The target is a LytTR family transcriptional regulator DNA-binding domain-containing protein from Aquirufa antheringensis, and the sequence used here may be just one domain of it.

Target sequence: MFVKDGFLFNRMSLRIKINDILWIKGLGNYSILILKNGRTYTSSRTLKVFELLLKEHGFIRPSKFSLVNLAYVIMPSKTPVSILQLKPTLEKIPVSRRRHAEIANLLLQYNS

The binder is a nanobody, which starts out as: EVQLVESGGGLVQAGGSLRLSCVASGIILRDNPMAWYRQPPGNERDWVATIGGSQTLYADSVKGRFTVSRDNAKNTLYLQMNSLEPEDTATYYCWDVTNLIWGQGTLVTVSS

Predicted complex (target, then binder):
């Protein structure tokens, strides 16, 4: 259940704040939310559902396998942007070829 | 079976030094981002340091005092902790960022 500034998982008595989400990994029919403190939560929602729910919260979709919080992206110094790195983990998140231009534009707009 | 095992924790006086080790089995650490986190008594787990390739990142509270490194031949991650302070008291965990695997932790206690 989506609530203001977070997700509520009533059956687990769990509230996940949007700002704590580092990125979300898609695994077929389910997703793993990866938080900045290293905790992970598995959801039966697909990555597409999370993309729609987080549309206005600064998340980008570099591929069908990942949804990334722009607040944690280390700004790339090279073009084309084929890999995003996240702080604090230094994770490397691939950007699919067909999305290179879109992701580059979103990164330019994020700081403006 | 993938396992991460931390060691090297113990009791040390303020101003002292310790080196923590995290030995991996079932995976090769080379080129994977690896992180150290810590959980102070009664508090949430916090990020400490990350190593990925040749890049390192440190939390502000440990910068200049702690050094993360790895030995690929021994498949081992290290955290060298110098100038220890009582607020560094915590259980320290290594984390395999890519595979989302935690070690069991090693306790560090810094006495005044």
């Amino acid at each position: 259940m989506f609530v203001k500034d977070g997700f509520l998982f009533n059956r687990m008595s769990l509230r996940i704040k949007i700002n704590d989400i580092l990125w979300i990994k898609g695994l077929g029919n389910y997703s793993i939310l990866i938080l900045k403190n290293g905790r992970t939560y598995t959801s039966s929602r697909t990555l597409k559902v999370f993309e729609l729910l987080l549309k206005e919260h600064g998340f980008i979709r570099p591929s069908k396998f990942s949804l990334v919080n722009l607040a944690y992206v280390i700004m790339p110094s090279k073009t084309p942007v084929s890999i995003l790195q996240l702080k604090p983990t230094l994770e490397k998140i691939p950007v699919s070829r067909r999305r290179h231009a879109e992701i580059a534009n979103l990164l330019l707009q994020y700081n403006s | 079976e993938v396992q991460l095992v931390e060691s090297g924790g113990g009791l040390v006086q303020a101003g002292g030094s310790l080196r923590l080790s995290c030995v991996a089995s079932g995976i090769i650490l080379r080129d994977n981002p690896m992180a150290w986190y810590r959980q102070p008594p009664g508090n949430e787990r916090d990020w400490v340091a990350t190593i990925g390739g040749s890049q390192t990142l440190y939390a502000d509270s440990v910068k200049g005092r702690f050094t993360v490194s790895r030995d690929n031949a021994k498949n081992t991650l290290y955290l060298q902790m110098n100038s220890l302070e009582p607020e560094d008291t915590a259980t320290y965990y290594c984390w395999d960022v890519t595979n989302l695997i935690w070690g069991q932790g090693t306790l560090v206690t810094v006495s005044s």

The site on the target has two parts, each mixing strand and loop. One runs from Ile34 to Thr40, and the other from Gln85 through Pro88, Thr89 and Leu90 to Lys92. The nanobody meets it with its three variable loops (CDR1, CDR2 and CDR3) and with framework residues Tyr37, Trp47 and Trp102.

All structures and outcomes here come from computer prediction, so real binding may differ. Residues are numbered sequentially along each chain, without an antibody numbering scheme. Every mutant is built on and compared with the reference, the best nanobody so far.

What happens when CDR2 takes Thr50Ile, Gly52Arg and Leu57Phe together? The trio is predicted to destabilize the complex severely. In the reference, Thr50 hydrogen-bonds to the backbone of the target's Pro88, Gly52 grazes its Leu90, and Leu57 rests against its Lys87, Pro88 and Leu90. The mutant has no reliable pose. Isoleucine lacks threonine's hydroxyl and all three side chains grow, so lost bonding and crowding are both plausible causes.

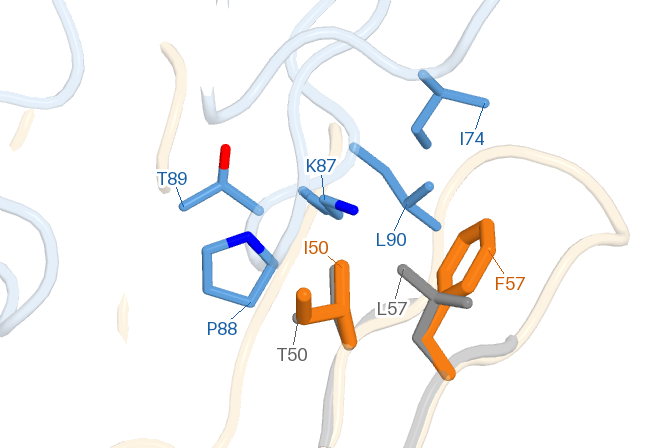
Thr50Ile and Leu57Phe overlaid on the reference pose near target Pro88 and Leu90, with old side chains in gray, new ones in orange and target residues in blue. Dashes in these pictures mark polar contacts in a single prediction; the discussion ignores those that don't recur across predictions.

How does the nanobody fare with Gly52Ala and Val97Ala? A large destabilization is predicted, with no dependable placement on the target. Val97, in CDR3, normally packs against the target's Thr89 and Glu91. Alanine may be too short to fill that space, though the methyl group added at position 52 could also matter.

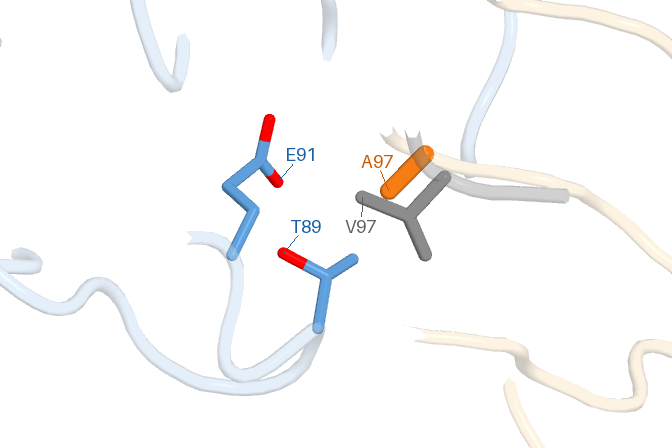
Val97Ala beside target Thr89 and Glu91.

What about Pro33Phe, Thr50Tyr and Trp95Tyr? Together they are expected to destabilize the complex greatly, leaving its arrangement uncertain. In the reference, Pro33 of CDR1 touches the target's Leu90, while Trp95 of CDR3 spans the two parts of the site at Gly38 and Thr89. The mutant shrinks that bridge and puts rings where small residues sat, and these effects cannot be separated.

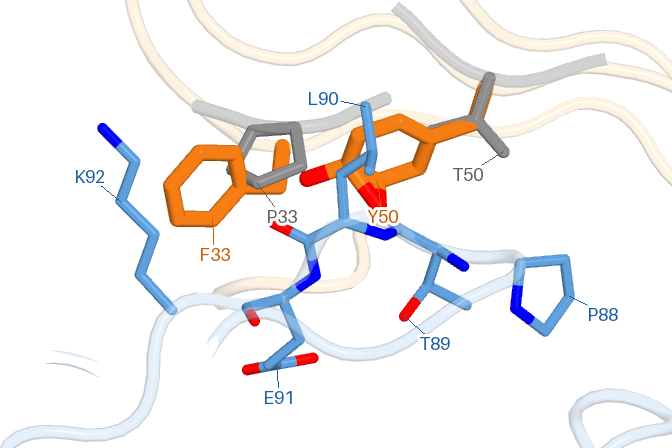
Thr50Tyr and Pro33Phe along the target stretch from Pro88 to Lys92.

And if Pro33Phe is paired with Val97Thr? The prediction is a much less stable complex, without a clear pose. Threonine has roughly valine's shape but brings a hydroxyl to the packing against target Thr89 and Glu91. That polarity could be costly, as could trading a compact, rigid proline for phenylalanine.

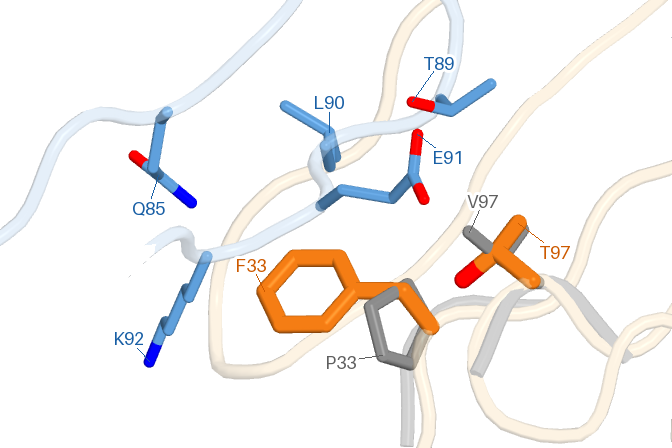
Pro33Phe and Val97Thr overlaid on the reference pose near target Thr89, Leu90 and Glu91.

What do Pro33Asn, Gln55Val and Val97Thr do? They are predicted to destabilize the complex sharply, and no trustworthy pose emerges. Gln55, in CDR2, normally hydrogen-bonds to the target's Gln85, which valine's side chain cannot do. Val97Thr is shared with the previous mutant, making it a suspect, but it is never tested alone.

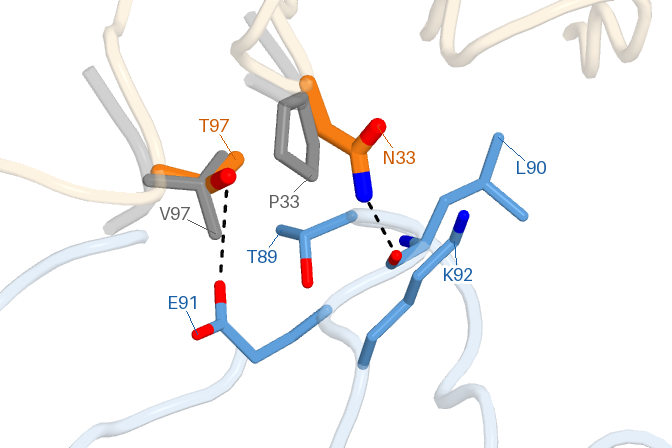
Pro33Asn and Val97Thr near target Thr89, Leu90 and Glu91.

Where do Asn32His and Gly52Asn lead? This pair is predicted to stabilize the complex greatly, and the mutant becomes the reference. Where Gly52 only brushed the target's Leu90, Asn52 packs against it and hydrogen-bonds to its backbone, while the nanobody's Pro33 and Gln55 lose their contact with that leucine. A short amide suits an exposed strand backbone, so Asn52 is the likelier contributor. Position 32 in CDR1 makes no lasting contact before or after, though an indirect effect remains possible.

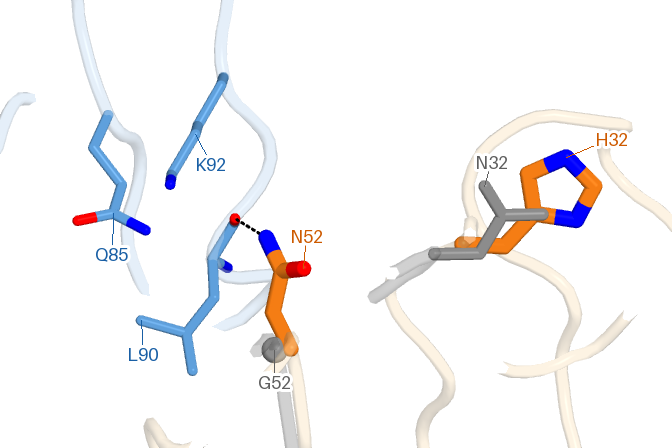
Gly52Asn and Asn32His with target Gln85, Leu90 and Lys92.

What follows from Leu57Asp and Leu100Phe? The modelled complex is heavily destabilized and has no convincing pose. Aspartate puts a charge where Leu57 offered a nonpolar surface to the target's Pro88 and Leu90. In CDR3, Leu100 fits against target Ile32, Ile34 and Thr40, where a stiff ring may sit less comfortably.

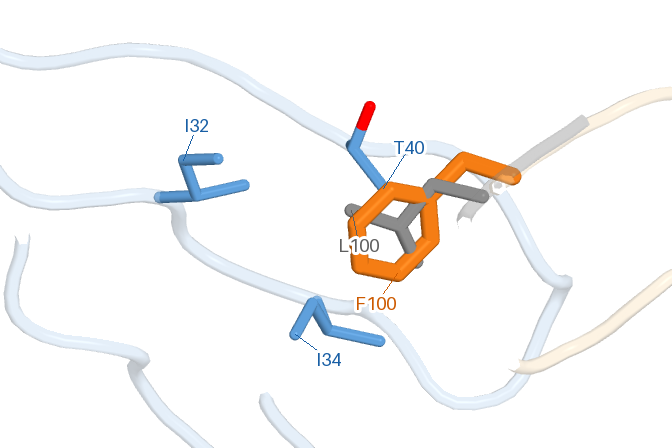
Leu100Phe beside target Ile32, Ile34 and Thr40.

What does Thr50Met do by itself? This single mutation is predicted to destabilize the complex drastically, and the pose becomes unreliable. Thr50 tucks against the target's Thr89 and Leu90 while bonding to the Pro88 backbone. Methionine is longer and has no hydroxyl, which suggests that this position needs a small side chain, a hydrogen bond donor, or both.

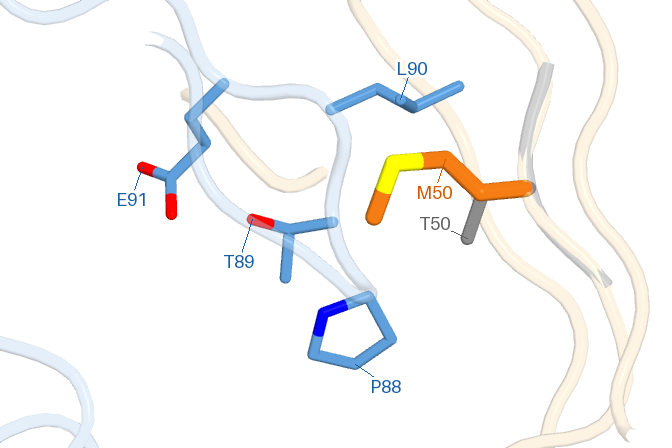
Thr50Met overlaid on the reference pose beside target Pro88 through Glu91.

How do Pro33Leu, Gln55Ala and Leu57Arg work out? Predicted stability drops steeply, and the nanobody's position is no longer clear. Pro33 lies against target Glu91 in this comparison, and leucine would need more room there. Alanine cannot reach target Gln85, and arginine brings a positive charge close to target Lys87. Any of these could contribute.

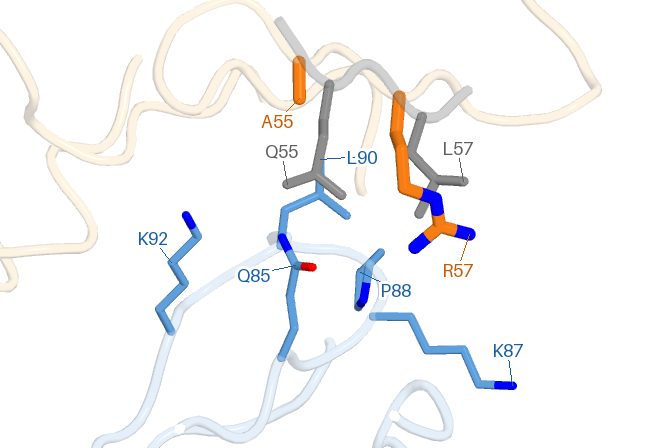
Leu57Arg and Gln55Ala near target Gln85, Lys87, Pro88 and Leu90.

What is the effect of Asn52Ile with Leu100Ala? A major destabilization is expected, again without a credible pose. Isoleucine's side chain cannot reproduce Asn52's hydrogen bond to the target's Leu90 backbone, and alanine removes most of the surface that Leu100 presents to target Ile34 and Thr40. Both parts of the site may suffer at once.

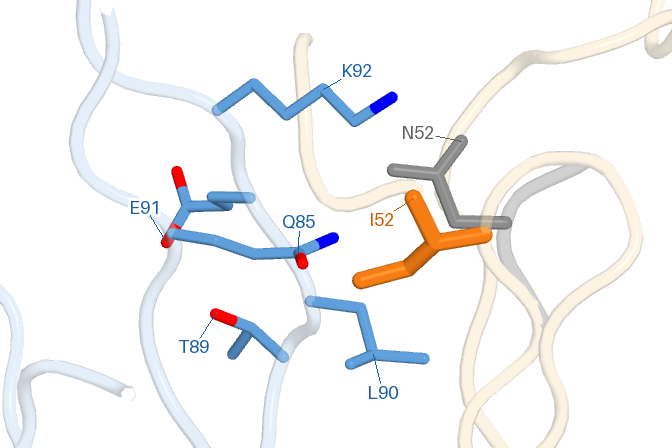
Asn52Ile overlaid on the reference pose near target Gln85, Leu90 and Lys92.

What does Asn99Asp bring to CDR3? It is predicted to stabilize the complex, and it is carried into a new reference. Neither residue touches the target consistently, so contacts do not explain the gain. The negative charge might complement this lysine- and arginine-rich target from a distance, but that is conjecture.

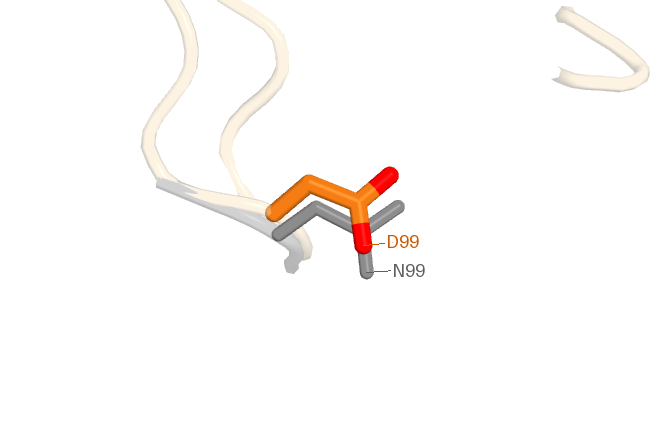
Asn99Asp, with no target residue close enough to be drawn.

How does the complex respond to Leu57Tyr and Val97Gly? It is strongly destabilized in the prediction, with no well-defined pose. Glycine leaves no side chain to meet target Thr89 and Glu91, while tyrosine must fit a broad ring where leucine met target Lys87, Pro88 and Leu90. Either could be responsible.

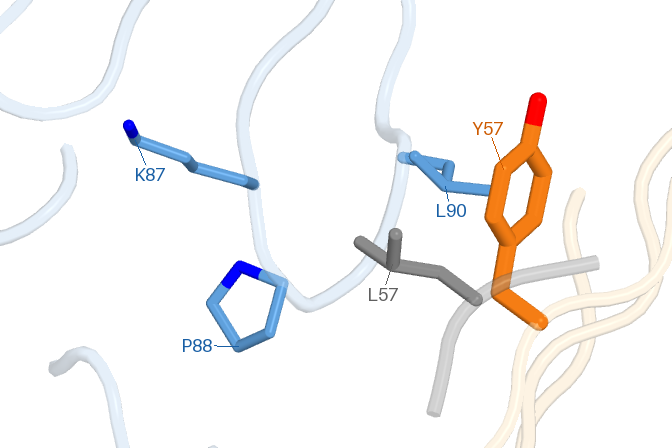
Leu57Tyr beside target Lys87, Pro88 and Leu90.

What about Val97Asn alone? That is enough for a large predicted destabilization and an uncertain pose. Although Val97's partners on the target, Thr89 and Glu91, are polar, both also have carbon atoms to pack against. Together with the alanine, threonine and glycine mutants, this suggests that the spot prefers a nonpolar side chain of about valine's size.

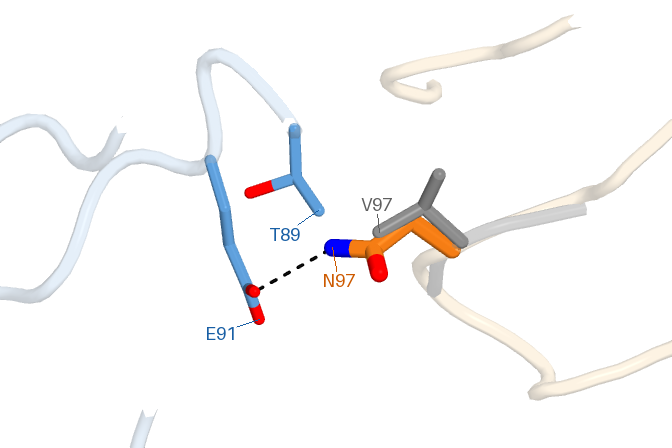
Val97Asn beside target Thr89 and Glu91.

How does Thr50Phe turn out? It is computed to destabilize the complex substantially, and the nanobody finds no reliable placement. Phenylalanine offers no donor to the target's Pro88 backbone and probably crowds its Thr89 and Leu90. The isoleucine, tyrosine and methionine mutants fit the same picture of limited room.

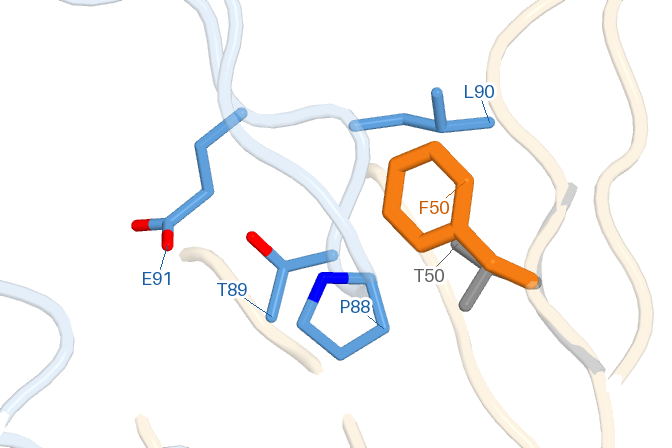
Thr50Phe overlaid on the reference pose beside target Pro88 through Glu91.

What comes of Asn52His and Thr56Ala in CDR2? The pair is predicted to destabilize the complex by a wide margin. Yet His52 keeps both the backbone hydrogen bond and the packing at target Leu90, and even adds contact with target Lys92. Position 56 just skims that leucine in either form. The contacts leave the loss unexplained, a reminder that touching more of the target need not help.

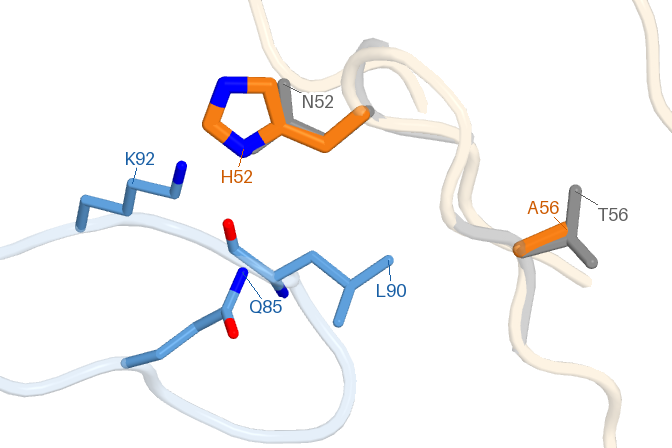
Asn52His and Thr56Ala near target Gln85, Leu90 and Lys92.

What does Arg30Glu do in CDR1? Predicted stability is essentially unchanged, so the reference stays. Neither side chain makes steady contact with the target. Since even a charge reversal has so little effect here, simply making the nanobody more negative does not appear to be enough.

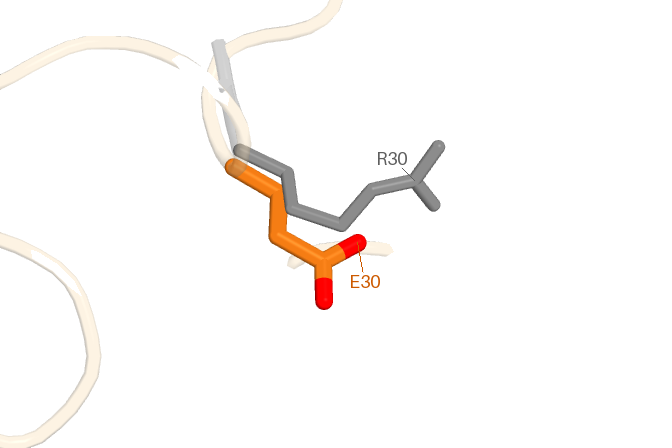
Arg30Glu, with no target residue near enough to be shown.

And the combination of Ile28Leu, Leu29Ile and Thr50Ser? It is predicted to stabilize the complex, and all three mutations join the reference. Ser50 keeps threonine's hydrogen bond to the target's Pro88 backbone and its packing on Thr89 and Leu90. The nanobody's Trp47 now bonds to that same backbone, and its Pro33 gains a firmer contact with target Glu91. Dropping a methyl group may let the surfaces settle together, though the two CDR1 swaps, which make no steady target contact, could help indirectly.

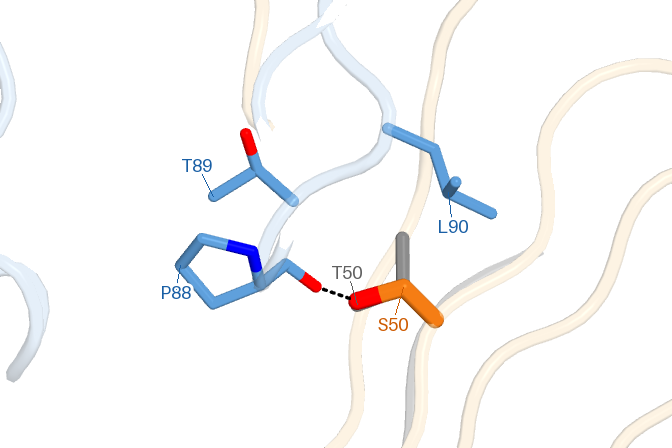
Thr50Ser beside target Pro88, Thr89 and Leu90.

How much does Leu100Val matter? A great deal, as it is predicted to destabilize the complex markedly. Leucine packs against the target's Ile34 and Thr40, whereas the shorter valine loses Ile34 and hardly reaches Thr40. The hydrogen bond from the nanobody's Trp47 to target Pro88 also disappears. Alongside the alanine and phenylalanine mutants, this suggests that leucine's reach and shape both count.

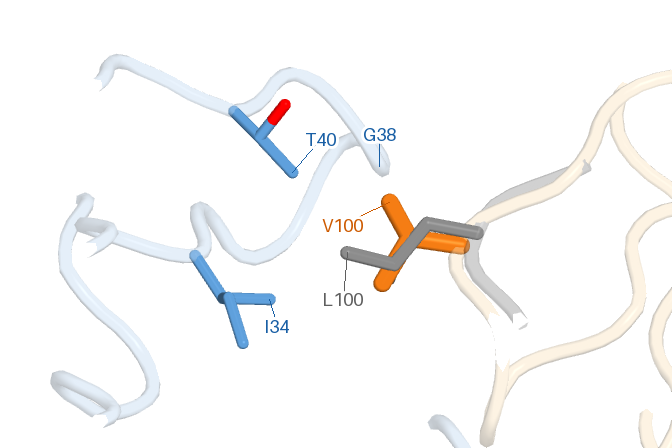
Leu100Val beside target Ile34, Gly38 and Thr40.

What results from Pro33Asn, Asn52Gly and Gln55Glu? The predicted complex is destabilized considerably. Asn33 exchanges proline's contact with target Glu91 for packing on Leu90 and hydrogen bonds to the Thr89 and Leu90 backbone, and Glu55 still bonds to target Gln85. Gly52, however, gives up its backbone bond to target Leu90 and scarcely touches it. That loss may outweigh the new bonds, although none of the three mutations is isolated.

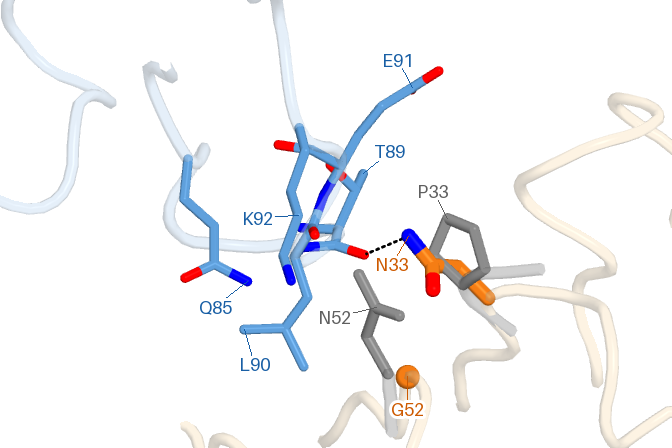
Pro33Asn and Asn52Gly near target Thr89, Leu90 and Glu91.

The best design overall carries Ile28Leu, Leu29Ile, Asn32His, Thr50Ser, Gly52Asn and Asn99Asp. It is predicted to form a far more stable complex than the starting nanobody, with a confidently modelled interface.

Its sequence is: EVQLVESGGGLVQAGGSLRLSCVASGILIRDHPMAWYRQPPGNERDWVASINGSQTLYADSVKGRFTVSRDNAKNTLYLQMNSLEPEDTATYYCWDVTDLIWGQGTLVTVSS

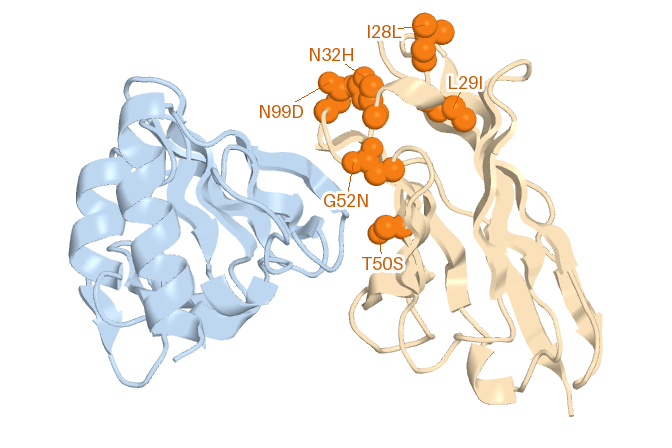
The whole final complex, with the target in pale blue, the nanobody in pale orange and the side chains that differ from the start as orange spheres.

For this target, the predictions favor a binder that hydrogen-bonds to the exposed backbone at Pro88 and Leu90. In the nanobody, that means a small hydroxyl side chain at position 50 and asparagine at 52, supported by Trp47. Nonpolar packing supplies much of the rest, with Val97 against target Thr89 and Glu91, and Leu100 against target Ile34 and Thr40. Aspartate is preferred to asparagine at 99, for reasons the contacts do not reveal.

The nanobody's Pro33, Gln55, Leu57 and Trp95 are sensible to keep, though they were only changed alongside other residues. Its Tyr37, bonded to the target's Lys36 backbone, and Trp102, resting on target Gly38, were never varied. The clearest things the predictions warn against are bulk at position 50, a polar replacement at 97 and a shorter side chain at 100.